# Substitutions in a minibinder against an HxlR family transcriptional regulator

The binder covers a largely hydrophobic, helical surface of an HxlR family transcriptional regulator, together with a glycine-containing loop and nearby basic side chains. All structures are predicted, and each outcome is computed from them rather than measured.

Target sequence: MKTHSELGNPVHIAMSLIGGRWKGEILFQLMDHGMLRFAEMQRLIPGISQKMLTRQLRALEHDGLVRRLVYPQVPPKVEYSLTDTGRTLQPVLTALRDWGKDHGAPRVGKILSAENPLSGETPNPE

Starting binder, with 64 residues and three helices: SEWTEEDEKEERENKQIIKKGIELAERGYTVEEILEMLENAKDEFEKYTAINALMYYVLEPVLN

Co-folded model of the target and the binder:
Amino acid sequence: MKTHSELGNPVHIAMSLIGGRWKGEILFQLMDHGMLRFAEMQRLIPGISQKMLTRQLRALEHDGLVRRLVYPQVPPKVEYSLTDTGRTLQPVLTALRDWGKDHGAPRVGKILSAENPLSGETPNPE
Amino acid sequence: SEWTEEDEKEERENKQIIKKGIELAERGYTVEEILEMLENAKDEFEKYTAINALMYYVLEPVLN
Repeated sequence: MKTHSELGNPVHIAMSLIGGRWKGEILFQLMDHGMLRFAEMQRLIPGISQKMLTRQLRALEHDGLVRRLVYPQVPPKVEYSLTDTGRTLQPVLTALRDWGKDHGAPRVGKILSAENPLSGETPNPE
Repeated sequence: SEWTEEDEKEERENKQIIKKGIELAERGYTVEEILEMLENAKDEFEKYTAINALMYYVLEPVLN
């Protein structure tokens, strides 16, 4: 009887797929941009290391939410996008974004951006 | 694309963040209390646990 409870709460299921530290932000960026190369995604997600981004993308690919596409050209081009299954998460991701803008951004955004307090900072052209 | 032992370890750590976030929300901490936990977090685990608890509160009315 315990195994039935594992099918449980739809909030628990959604969080198992998009929750944690980095997965939500990765999915937001792919939703917004459609397709991204690795370096583009790393630039869009302040504070993520190359090693961590690699691991998160592997997890999302393993779960069937993200597709990795390698174009057979020289040099090879590698792109990431949402799968058909990953795109079904768009209403959920939109709800998170809308709540964040309306109710959480002044506090949650400030705390999340403490790792990259970029407001007003420009790249040094040297 | 190959799933490794290091990938499995990272997913276990990610699952703990999710599990604790769910636990905070289901124990009845308010959004304001969870925001205080986020502000006072001592490490990344506490930080993302609080963030995941907030995620719970956002998702519940959408999915239920």

Substitutions are always in the binder. Each mutant is built from and compared with the template, the best design so far.

## 1. p.Glu39Phe/p.Leu59Phe

Glu39 in helix 2 forms a salt bridge with target Arg107, and Leu59 in helix 3 contacts target Val11 and Val92. The mutant is predicted to underperform the template by far. No reliable complex emerges, so the lost charge and crowding at position 59 are only possible causes.

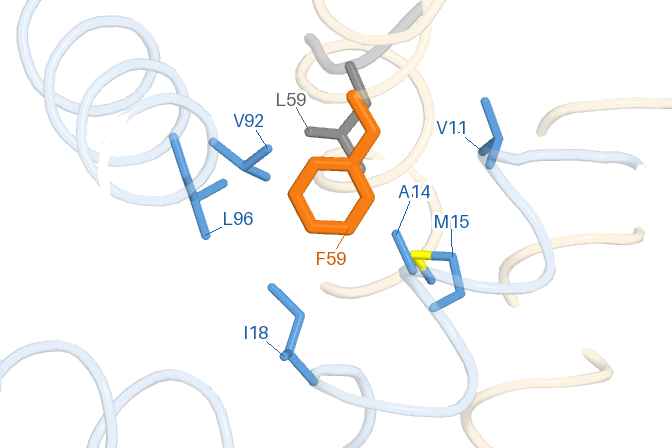
p.Leu59Phe near target Val11 and Val92, with the old side chain gray, the new one orange and target residues blue. These views use one predicted model apiece and draw its polar contacts as dashes; the text goes by what most predictions agree on, which may be fewer bonds.

## 2. p.Asp7Tyr/p.Leu35Gln/p.Leu59Trp

Asp7 in helix 1 grazes target Arg55, Leu35 in helix 2 meets target Arg107, and Leu59 touches the two target valines. Modelled binding is judged far worse. The binder cannot be placed confidently, again perhaps because a ring is too bulky at position 59.

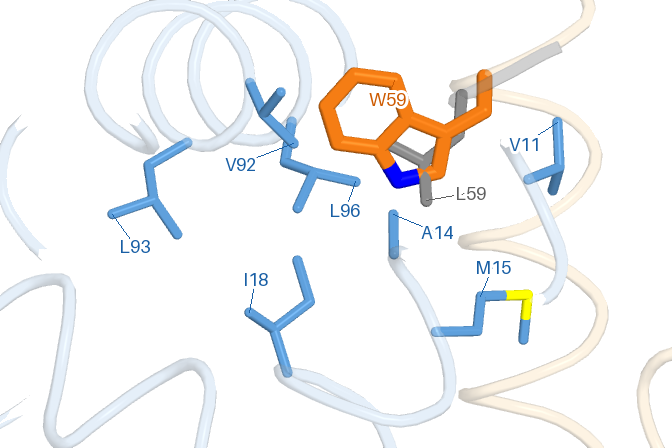
p.Leu59Trp overlaid on the template pose, near target Val11 and Val92.

## 3. p.Trp3His/p.Leu35Glu

Trp3, in the N-terminal loop, has no stable partner, while Leu35 lies against target Arg107. According to the prediction, this pair leaves binding about the same, and the template stands. Glu35 only brushes target Trp99, His103 and Arg107, suggesting that the leucine contact is dispensable.

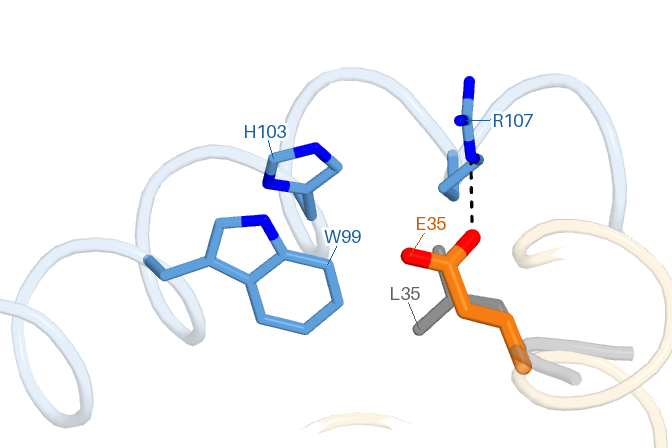
p.Leu35Glu near target Trp99, His103 and Arg107, with the template overlaid on the new pose.

## 4. p.Tyr48Gln/p.Leu59Met

In helix 3, Tyr48 rests on target Arg21 and Leu59 on target Val11 and Val92. The computed result is a probable impairment. Gln48 retains its partner, while Met59 trades target Val11 for Ala14, Met15 and Ile18. Losing either the ring or the valine contact may be responsible.

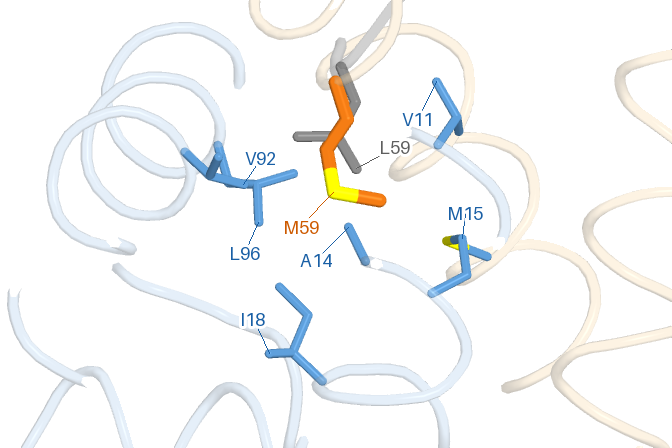
p.Leu59Met among target Val11, Ala14, Met15, Ile18 and Val92.

## 5. p.Met55Leu/p.Val58Tyr

Also in helix 3, Met55 contacts target Met15, Gly19 and Leu96, and Val58 contacts target Ala95, Leu96 and Trp99. The pair produces weaker predicted binding. Leu55 touches target Met15 and Ile18, and Tyr58 target Val92 and Ala95. Neither reaches target Leu96, which may loosen the hydrophobic packing.

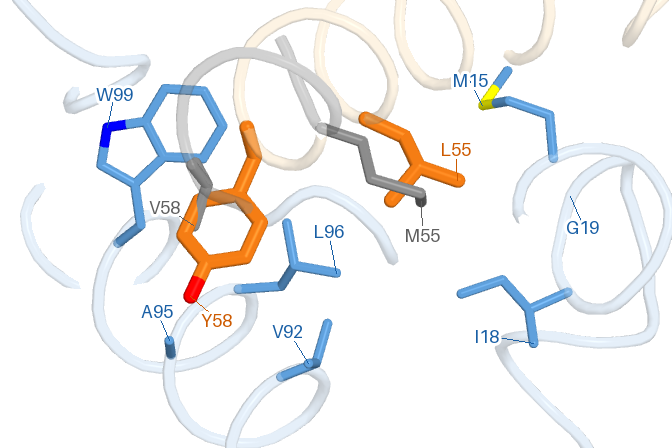
p.Met55Leu/p.Val58Tyr near target Met15, Ala95, Leu96 and Trp99.

## 6. p.Trp3Asn/p.Asn64Val

Trp3 lacks a steady contact, and C-terminal Asn64 skims target Pro10 and Val11. The mutant is predicted to perform like the template, which is retained. Val64 meets target His4, but binder Leu59 and Leu63 lose target Val11, possibly cancelling any gain.

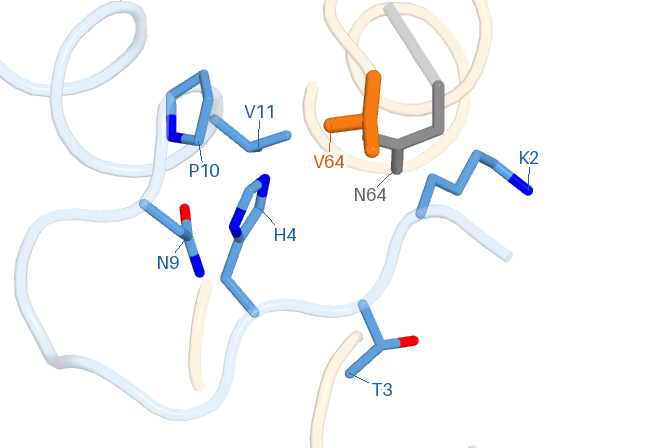
p.Asn64Val near target His4, Pro10 and Val11.

## 7. p.Tyr48Phe/p.Leu54Tyr

Tyr48 lies on target Arg21, and Leu54, further along helix 3, on target Trp99. Modelled binding is judged better, and the mutant becomes the template. Phe48 keeps a ring against the arginine, while Tyr54 spans target Leu96 and Trp99. Broader hydrophobic coverage may help, although neither substitution is tested alone.

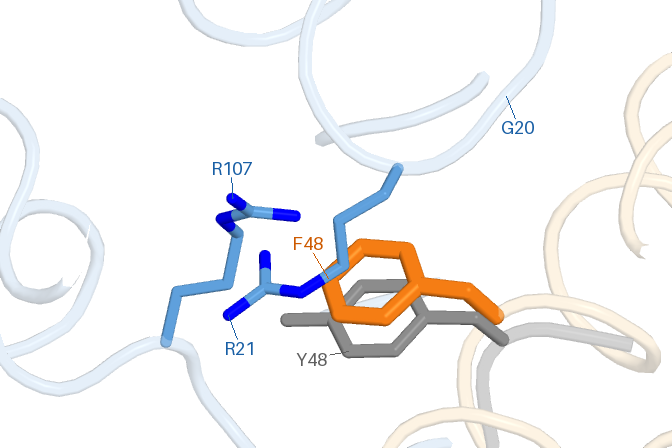
p.Tyr48Phe near target Gly20 and Arg21, with the earlier binder overlaid on the new pose.

## 8. p.Asp7Trp/p.Ile18Phe

In helix 1, Asp7 now forms a salt bridge with target Lys51, and Ile18 covers target Met15, Gly19 and Gly20. According to the prediction, the mutant holds the target far worse. It has no dependable pose; the lost charge or a ring crowding the glycines could explain this.

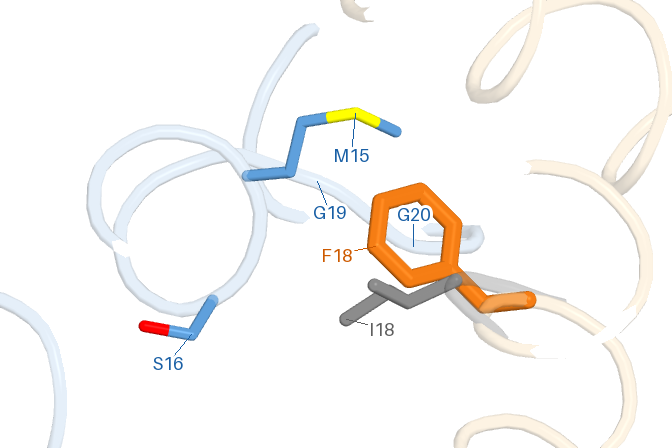
p.Ile18Phe overlaid on the template pose, near target Met15, Gly19 and Gly20.

## 9. p.Ile34Leu/p.Val62Leu

Ile34 in helix 2 touches target Trp99, while Val62 in helix 3 has no consistent partner. The computed result is a probable improvement, and both substitutions are carried forward. Leu34 keeps the tryptophan contact and Leu62 just reaches target Val92, differences too small to explain the gain clearly.

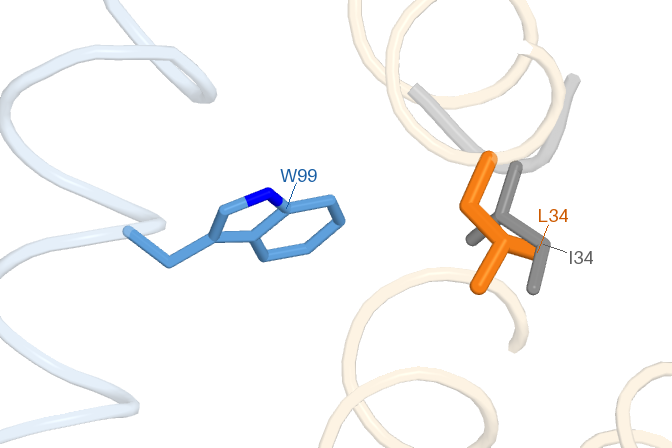
p.Ile34Leu beside target Trp99.

## 10. p.Trp3Phe/p.Glu10Val/p.Leu38Glu

Trp3 now touches target Arg55. Glu10 in helix 1 hydrogen-bonds to target Trp22 and contacts Met52, while Leu38 in helix 2 meets target Trp99 and Gly104. The combination produces tighter predicted binding and becomes the template.

The binder shifts, placing Phe3 against target Arg58, Ala59 and His62. Val10 contacts target Arg55 and makes a backbone hydrogen bond to target Arg21, while Glu38 has no steady partner. Binder Asp7 switches its salt bridge from target Lys51 to Arg55. The gain may reflect a better fit along this basic target helix.

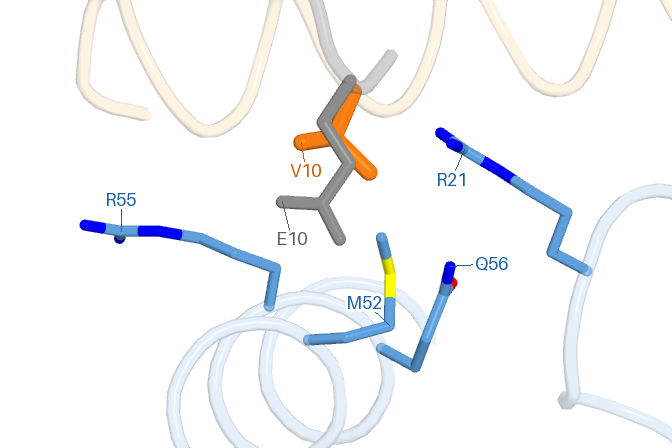
p.Glu10Val near target Arg21, Met52 and Arg55, with the earlier binder overlaid on the new pose.

## 11. p.Asn52Gln/p.Leu62Tyr

In helix 3, Asn52 touches target Met15 and hydrogen-bonds to the target Gly20 backbone, while Leu62 contacts target Val92. The mutant is predicted to fall far short of the template. Tyr62 keeps its partner and Gln52 its hydrogen bond, but Gln52 loses the methionine, and binder Phe3 leaves target Ala59 and His62 as the pose shifts. The longer amide may displace the binder.

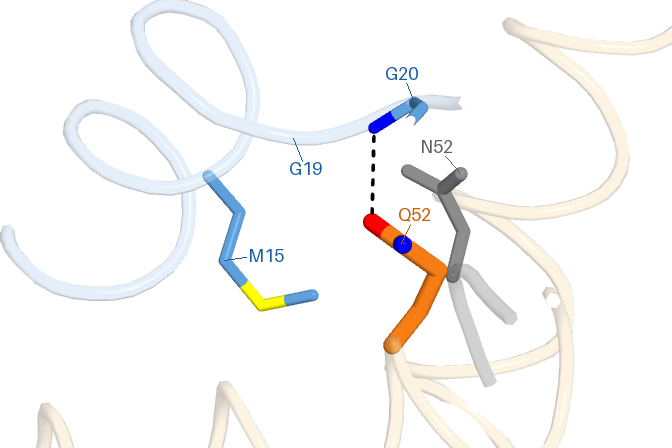
p.Asn52Gln near target Met15, Gly19 and Gly20.

## 12. p.Phe3Leu/p.Glu6Asn/p.Val10Met

Phe3 covers target Arg58, Ala59 and His62. In helix 1, Glu6 pairs with target Lys51 and, like Val10, touches target Arg55. Modelled binding is judged worse. In a shifted pose, Met10 reaches target Trp22 and Met52, but Leu3 and Asn6 largely disengage. Binder Asp7 also loses its salt bridges to target Arg55 and Arg58, and these losses plausibly outweigh the new packing.

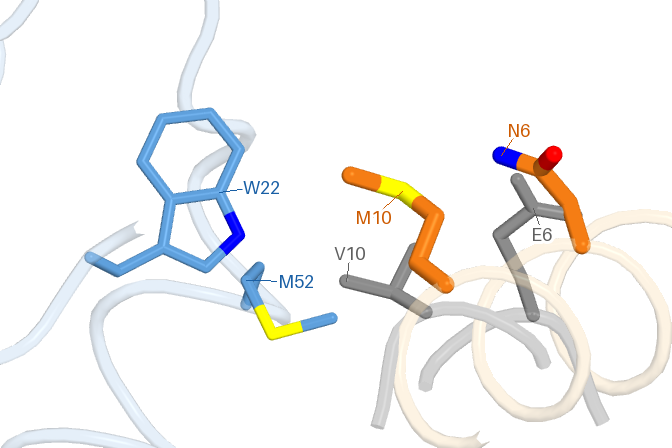
p.Glu6Asn/p.Val10Met with target Trp22 and Met52, the template overlaid on the new pose.

## 13. p.Ile18Met/p.Glu44Asp

Ile18 sits over target Met15, Gly19 and Gly20. Glu44 in helix 3 forms a salt bridge with target Arg21 and a hydrogen bond with target Trp22. According to the prediction, these substitutions make binding far worse. No reliable pose results; aspartate may be too short, or methionine may fit the loop poorly.

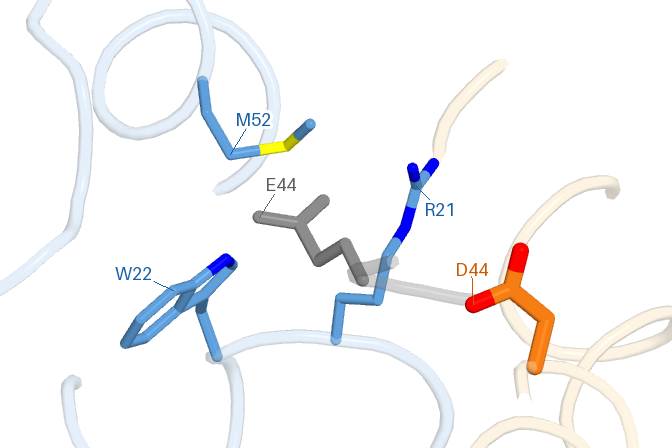
p.Glu44Asp overlaid on the template pose, near target Arg21 and Trp22.

## 14. p.Glu11Arg/p.Glu36Tyr/p.Phe48Ile

Glu11 in helix 1 pairs with target Lys23, near target Ala59 and the like-charged Asp63. Glu36 in helix 2 has no steady partner, and Phe48 contacts target Arg21 and Trp22. The computed result is a large impairment. Arg11 exchanges its salt bridge for one with target Asp63, Ile48 loses target Trp22, and target Arg21 loses polar bonds to binder Val10, Glu13 and Asn14. The ring at position 48 may help organize this network.

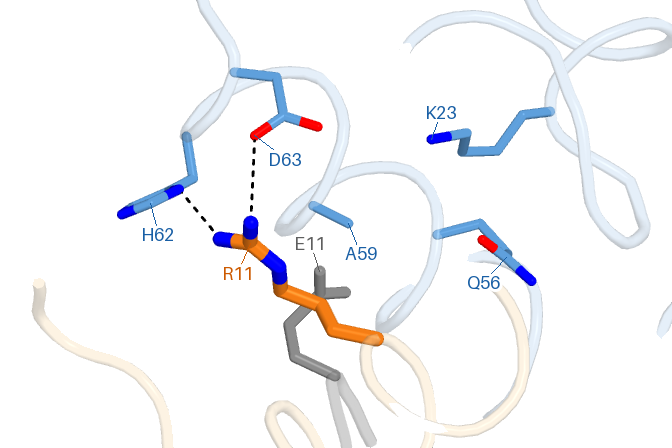
p.Glu11Arg near target Lys23, Ala59 and Asp63.

## 15. p.Phe3Glu/p.Asn14Ser/p.Gln16Glu

Phe3 rests on the basic target helix. In helix 1, Asn14 touches target Gly20 and hydrogen-bonds to target Arg21 and Gln56, while Gln16 has no stable contact. The combination produces weaker predicted binding. The pose shifts, neither new glutamate engages, and Ser14 merely grazes target Gly20. Lost aromatic packing and hydrogen bonds probably both contribute.

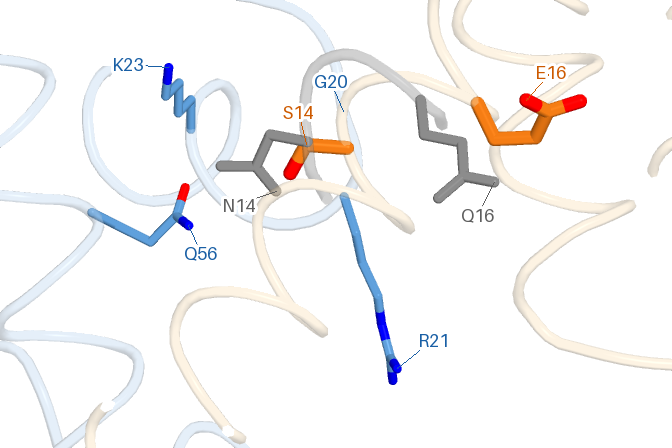
p.Asn14Ser/p.Gln16Glu with target Gly20, Arg21 and Gln56.

## 16. p.Asn14Gln/p.Asn52Ser

Asn14 and Asn52 hydrogen-bond to the target backbone at Arg21 and Gly20, respectively. The mutant is predicted to underperform the template greatly and cannot be placed with confidence. As in mutants 11 and 15, these bonds may work best at the reach of asparagine.

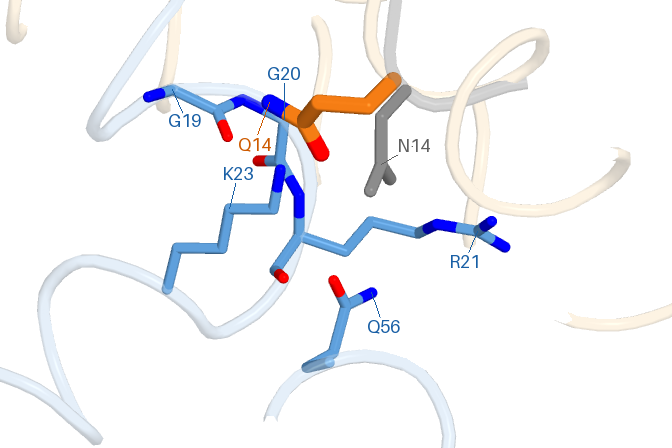
p.Asn14Gln overlaid on the template pose, near target Gly20, Arg21 and Gln56.

## What the predictions favor

Mutant 10 is the best design, with far better predicted binding than the start. It carries p.Trp3Phe/p.Glu10Val/p.Ile34Leu/p.Leu38Glu/p.Tyr48Phe/p.Leu54Tyr/p.Val62Leu.

Final sequence: SEFTEEDEKVERENKQIIKKGIELAERGYTVEELLEMEENAKDEFEKFTAINAYMYYVLEPLLN

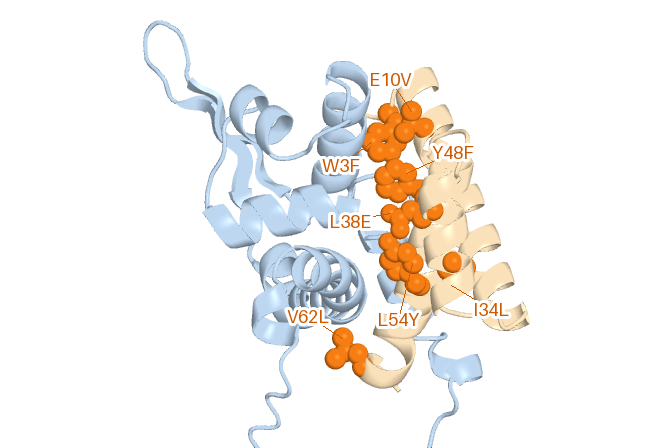
The final complex, with the target pale blue, the binder pale orange and side chains that differ from the start as orange spheres.

Because substitutions always come in groups, individual preferences are inferred. Around target Gly19 to Trp22, the predictions favor a binder with asparagines at 14 and 52, isoleucine at 18, glutamate at 44 and an aromatic ring at 48. Over the hydrophobic target helices, they favor binder Tyr54 and Met55, with aliphatic residues at 58, 59 and 62. Along the basic target helix, they favor binder Phe3 and Val10, with acidic residues at 6 and 7.

The predictions argue against rings at binder positions 7, 18, 58 and 59, loss of the ring at 48, and changes in the length of the polar side chains that grip the target loop.